# Mutating a minibinder against an iron dependent repressor

The target is an iron dependent repressor from Halorhabdus.

Target sequence: MEPADVSLEELSASITRTGGKYLCGLLRCSLAERDQVATGDLADCLDVSRASVTEMVEKFGEGDLVEHEHYKGATLTDRGEALARHLLWRRCVTEQFFEGELDLDVGIESAYRIGFEFPDAGVTRLAEMIDHPCDRTCQATDPEECAQLTIGSA

Starting binder sequence: PTRAEEVRLGRMLYKAIAETPPDALMGVFGVSTRAELNAAIERAHREGGTFQGVVERFREYRARRR

All structures and binding effects described here are computed predictions, not measurements.

## R62K

Adding R62K to the binder should make binding no different. At this position in helix 4, both arginine and lysine hydrogen-bond to the backbone of target G100 and rest against target D103, so either long, positive side chain appears to serve. The starting sequence remains the template, the best design so far and the one that receives the next mutation.

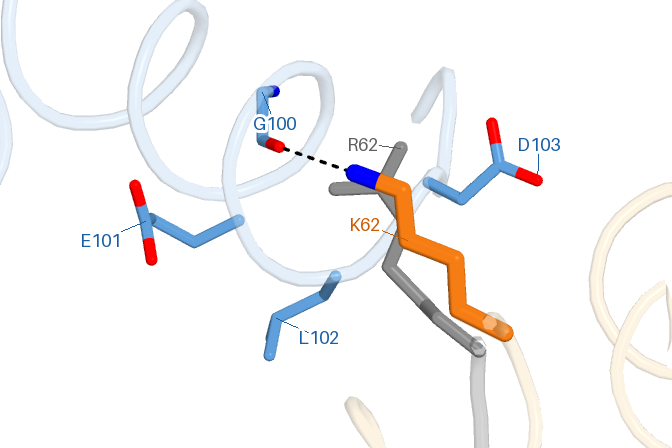
R62K beside target G100 and D103, with the old side chain in gray, the new one in orange and target residues in blue. These views use one predicted model apiece and draw its polar contacts as dashes; the text follows the consensus of the predictions, so the two can differ.

## F51L

The predicted effect of F51L, relative to the template, is to improve binding. The phenylalanine in helix 4 touches target F118, R125, L126 and M129, and leucine keeps all but F118. Binder V28 also loses contact with target L104. Leucine may fit this largely nonpolar patch more comfortably, although the contacts alone do not explain the gain. This design becomes the template.

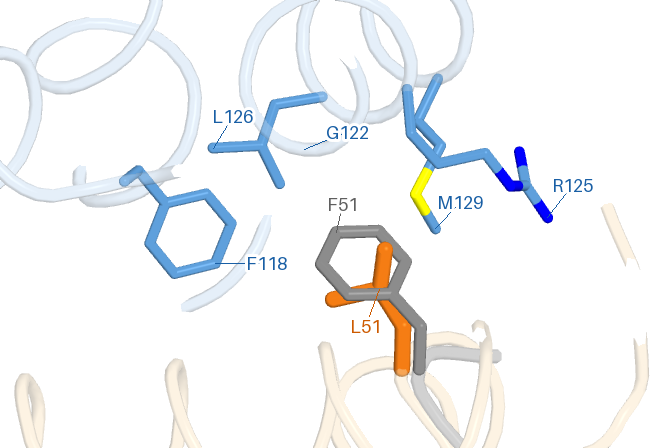
F51L among target F118, R125, L126 and M129.

## L51K + R59K

L51K + R59K is predicted to weaken binding greatly. In the template's helix 4, L51 lies against target R125, L126 and M129, while R59 forms a salt bridge with target E101. The variant cannot be placed reliably on the target. A lysine beside nonpolar residues and a positive arginine is a plausible cause, but this design does not separate the two mutations. Neither is kept.

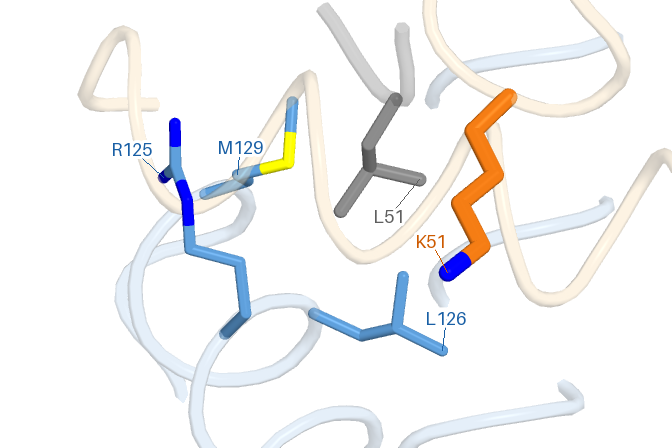
L51K laid onto the earlier design's pose, near target R125, L126 and M129.

## M12S

From what the model says, M12S likely enhances binding by a wide margin. Both methionine and serine at this helix 1 position touch target F118 and P119, but the binder shifts. Its A16 gains target E117 and F118, its L9 trades target P119 for A121, and its L13 leaves target F97 and F98. The shorter side chain may let the helix settle closer around F118. M12S joins F51L in the template.

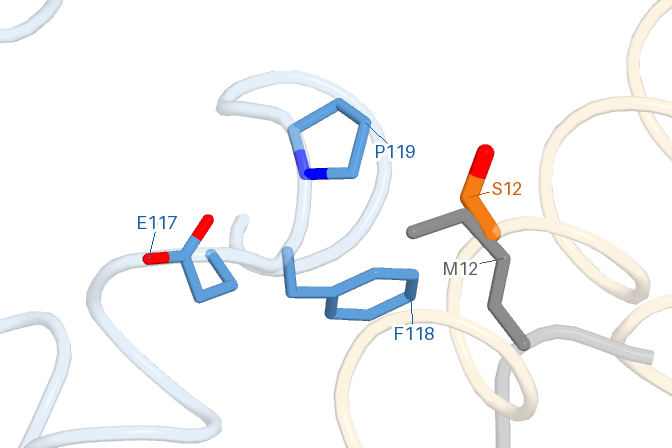
M12S beside target E117, F118 and P119.

## L9W

Judged against the template, L9W confers greatly diminished predicted binding. The leucine in helix 1 touches target A121 and G122, and tryptophan reaches P119 and R125 as well. The binder moves, with L13 regaining target F97 and F98, A16 losing target E117 and F118, and I17 losing target I114. On its own, the large ring seems to cost more along the helix than it gains locally. The template is unchanged.

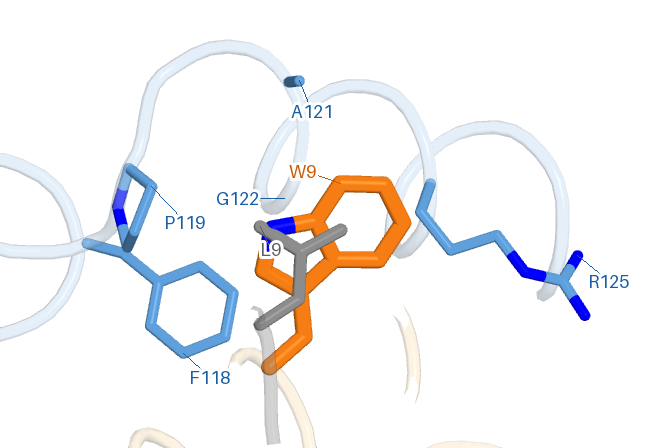
L9W near target P119, A121, G122 and R125.

## A24K

One would expect the A24K variant to bind the target much more weakly than the template does. The alanine in helix 2 only grazes the target loop at L104, D105 and V106. Lysine hydrogen-bonds to the backbone of D105, but the binder shifts and its A16 loses target E117 and F118. A long, charged side chain may be hard to accommodate beside this loop, and A24 stays.

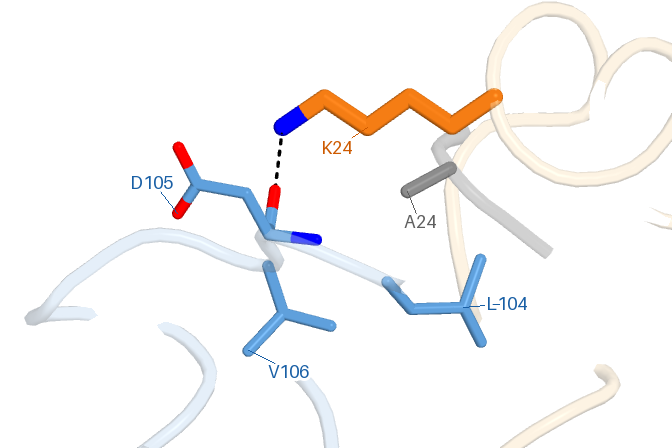
A24K beside target L104, D105 and V106.

## T20V

Adding T20V to the binder should make binding much weaker. In the template, T20 in helix 1 makes a backbone hydrogen bond to target R113. Valine, which has a methyl in place of the hydroxyl, instead meets target L104 and V106, and binder A16 loses target E117 and F118 as the pose changes. A nonpolar residue here may draw the helix into a less favorable position. T20 is retained.

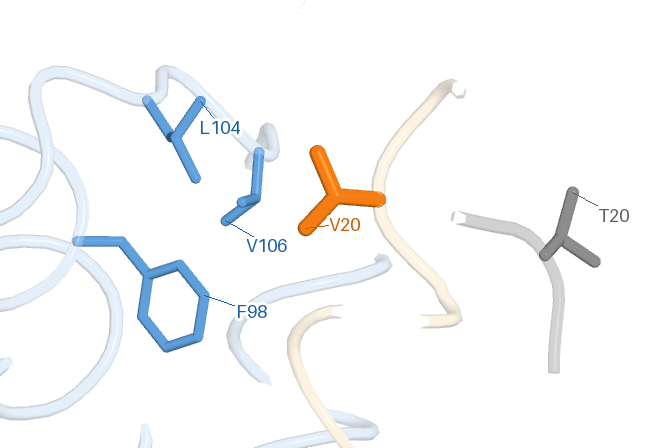
T20V near target F98, L104 and V106, with the old binder laid onto the new pose.

## R59K

What R59K does to predicted binding is essentially nothing. Lysine preserves the salt bridge from helix 4 to target E101 and adds a contact with target L102, so positive charge seems to be what matters. This points to L51K as the likelier problem in L51K + R59K, though that pair uses an earlier template. The template keeps R59.

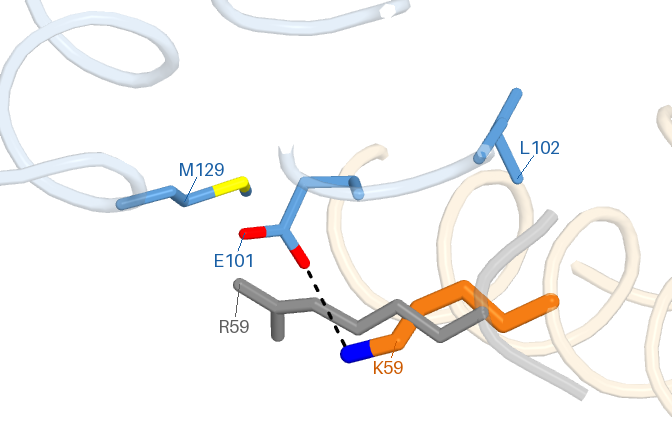
R59K beside target E101 and L102.

## L13V

L13V sharply weakens modelled binding. The leucine in helix 1 leans on target F118, and valine touches both F118 and F97. The binder repositions, separating its L9, S12 and A16 from target A121, P119 and E117, respectively. Valine is shorter, branches next to the backbone and generally suits helices less well, any of which could disturb the fit. The mutation is dropped.

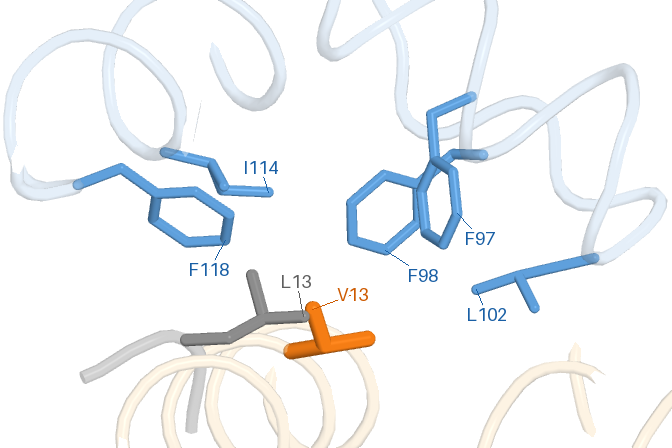
L13V among target F97, F98 and F118.

## T20L

According to the model, T20L likely diminishes binding a great deal. Leucine contacts target V106 and I114 in place of the backbone hydrogen bond to target R113, and binder I17 loses its own contact with I114. As with valine, added nonpolar contact apparently fails to make up for the arrangement that threonine supports. The template stands.

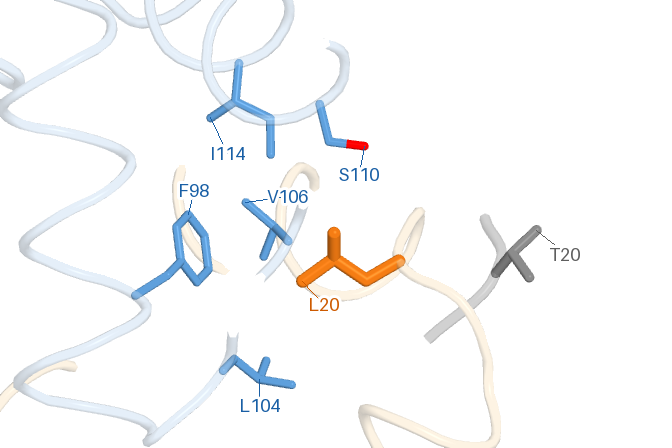
T20L near target V106, S110 and I114, with the old binder laid onto the new pose.

## L9Q + A16E

Compared with the template, L9Q + A16E confers far poorer computed binding. Both positions lie in helix 1, where L9 meets target A121 and G122 and A16 nestles against target I114, E117 and F118. No dependable pose emerges for the variant. Glutamate could crowd this site and repel E117, and glutamine could give up nonpolar contact, but their shares are unknown. Both are discarded.

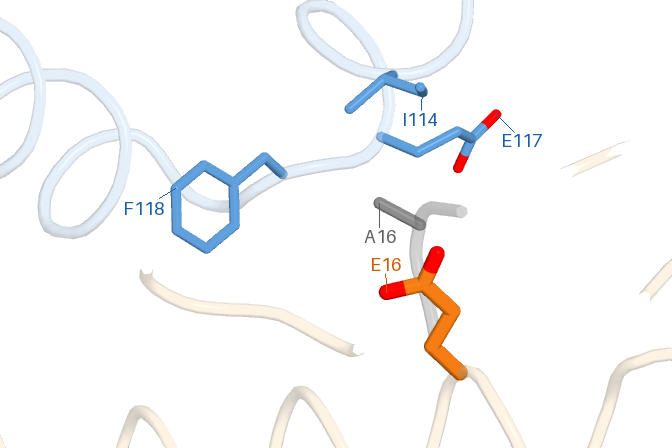
A16E laid onto the earlier design's pose, near target I114, E117 and F118.

## I17D

One would expect the I17D variant to bind far more weakly than the template. The isoleucine in helix 1 sits against target I114, whereas the variant's placement is too uncertain to assign contacts. Pressing a carboxylate against a nonpolar surface probably strips it of water without supplying a partner. I17 stays.

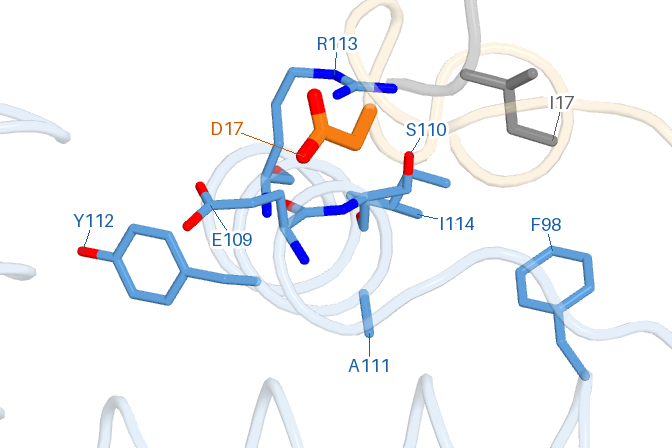
I17D laid onto the earlier design's pose, near target F98, R113 and I114.

## F58Y

Adding F58Y should make binding much weaker. The phenylalanine in helix 4 fits against target F97, F98 and L102, while tyrosine retains only L102. Binder A16 also loses target E117 and F118. The extra hydroxyl likely suits this hydrophobic cluster poorly, and the template keeps F58.

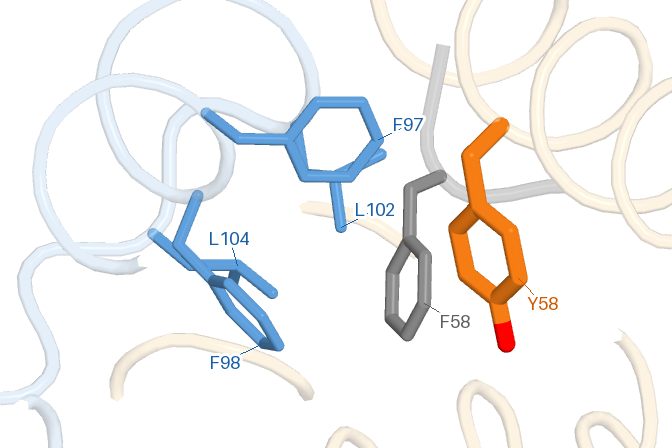
F58Y among target F97, F98, L102 and L104.

## A24E

The computed effect of A24E, relative to the template, is to reduce binding severely. Like alanine, glutamate only skims target L104, D105 and V106, so the contacts do not explain the loss. Repulsion from D105 cannot account for lysine also faring badly, which suggests a preference for a small, uncharged residue. A24 is retained.

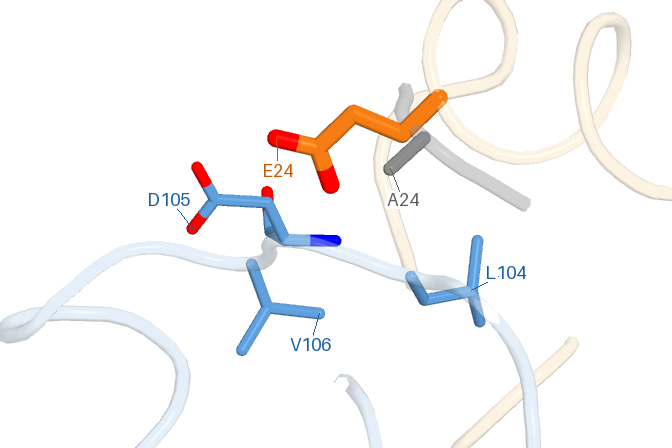
A24E beside target L104, D105 and V106.

## L9W + P21H

L9W + P21H improves predicted binding. P21, in a binder loop, has no stable contact with the target, whereas histidine lies against target L104 and V106 and hydrogen-bonds to the backbone of D105. W9 keeps leucine's contacts with target A121 and G122 and adds F118 and R125. The binder shifts, bringing L13 from target F118 onto F97 and F98, and I17 onto target F98.

Because L9W alone is strongly unfavorable on the same template, adding P21H accounts for the reversal, perhaps by anchoring the far end of helix 1. Whether histidine would help without tryptophan is untested. Both mutations enter the template.

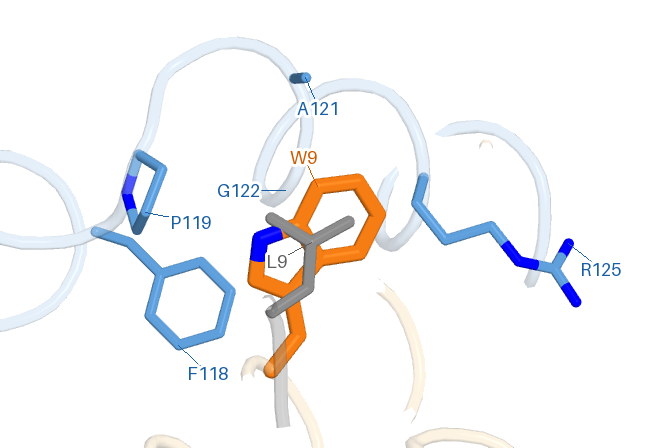
L9W, as part of L9W + P21H, near target F118, A121, G122 and R125.

## L51Y

From what the model says, L51Y likely has little effect on binding. Tyrosine keeps leucine's contacts with target R125, L126 and M129, adds F118 and G122, and hydrogen-bonds to the backbone of G122. Binder W9 loses target F118, which may offset these gains. Position 51 evidently has room for a ring in this template, but L51 stays.

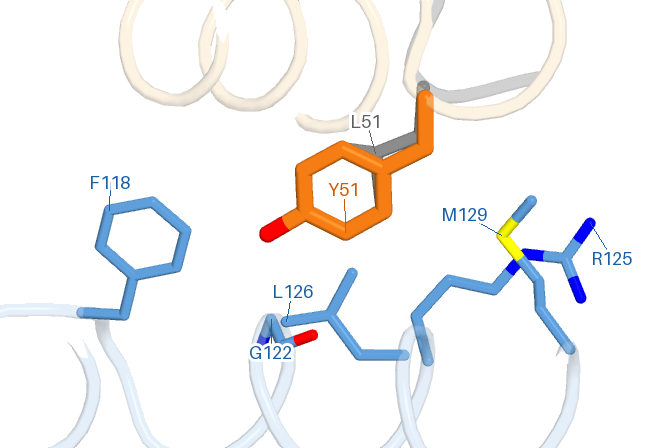
L51Y among target F118, G122, R125, L126 and M129.

## Q52I

Judged against the template, Q52I confers no real change in predicted binding. The glutamine in helix 4 just brushes target M129, and isoleucine makes only glancing contact with target R125 and M129. The position probably lies too far toward the rim to matter much, and Q52 is kept.

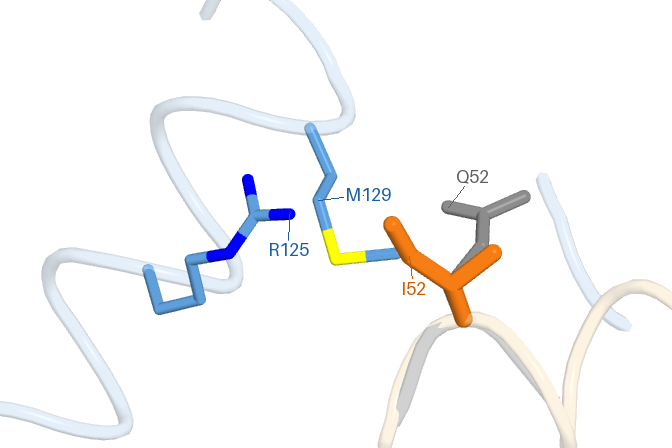
Q52I near target R125 and M129.

## The resulting design: L9W + M12S + P21H + F51L

The best design overall carries these four mutations and is predicted to bind far better than the starting binder, with a confidently modelled interface.

Final binder sequence: PTRAEEVRWGRSLYKAIAETHPDALMGVFGVSTRAELNAAIERAHREGGTLQGVVERFREYRARRR

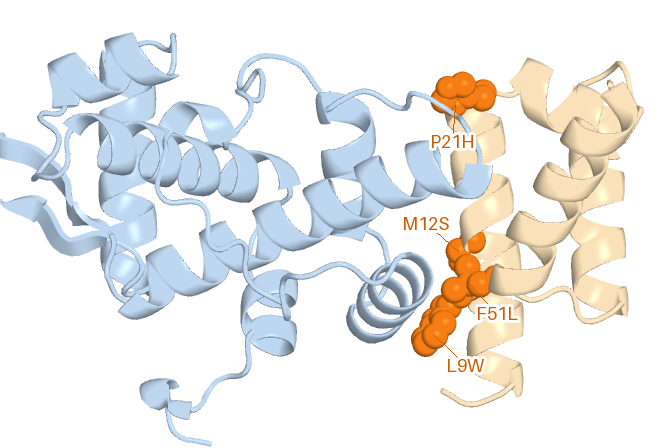
The whole final complex, with the target in pale blue, the binder in pale orange and the side chains that differ from the start as orange spheres.

## What this target wants from a binder

The predictions favor a nonpolar core on binder helices 1 and 4. L13, I17 and F58 cover target F97, F98, L102 and L104, while leucine or tyrosine at binder position 51 covers target R125, L126 and M129. Small residues, binder S12 and A16, suit the surface around target I114 and F118. Tryptophan at binder position 9 is favored when paired with H21, which holds the target loop from L104 to V106.

Around this core, binder E6, E19 and R59 form salt bridges with target R125, R113 and E101, respectively. Lysine does about as well as arginine at binder positions 59 and 62.

The predictions disfavor aspartate at binder position 17, long charged residues at 24, valine at 13, tyrosine at 58, and valine or leucine in place of T20. Charge at 51 or 16 and glutamine at 9 are also suspect, though each appears only in a paired mutation. Several unfavorable mutations add local contacts while the binder shifts elsewhere, so a side chain is best judged by its modelled effect on the whole interface.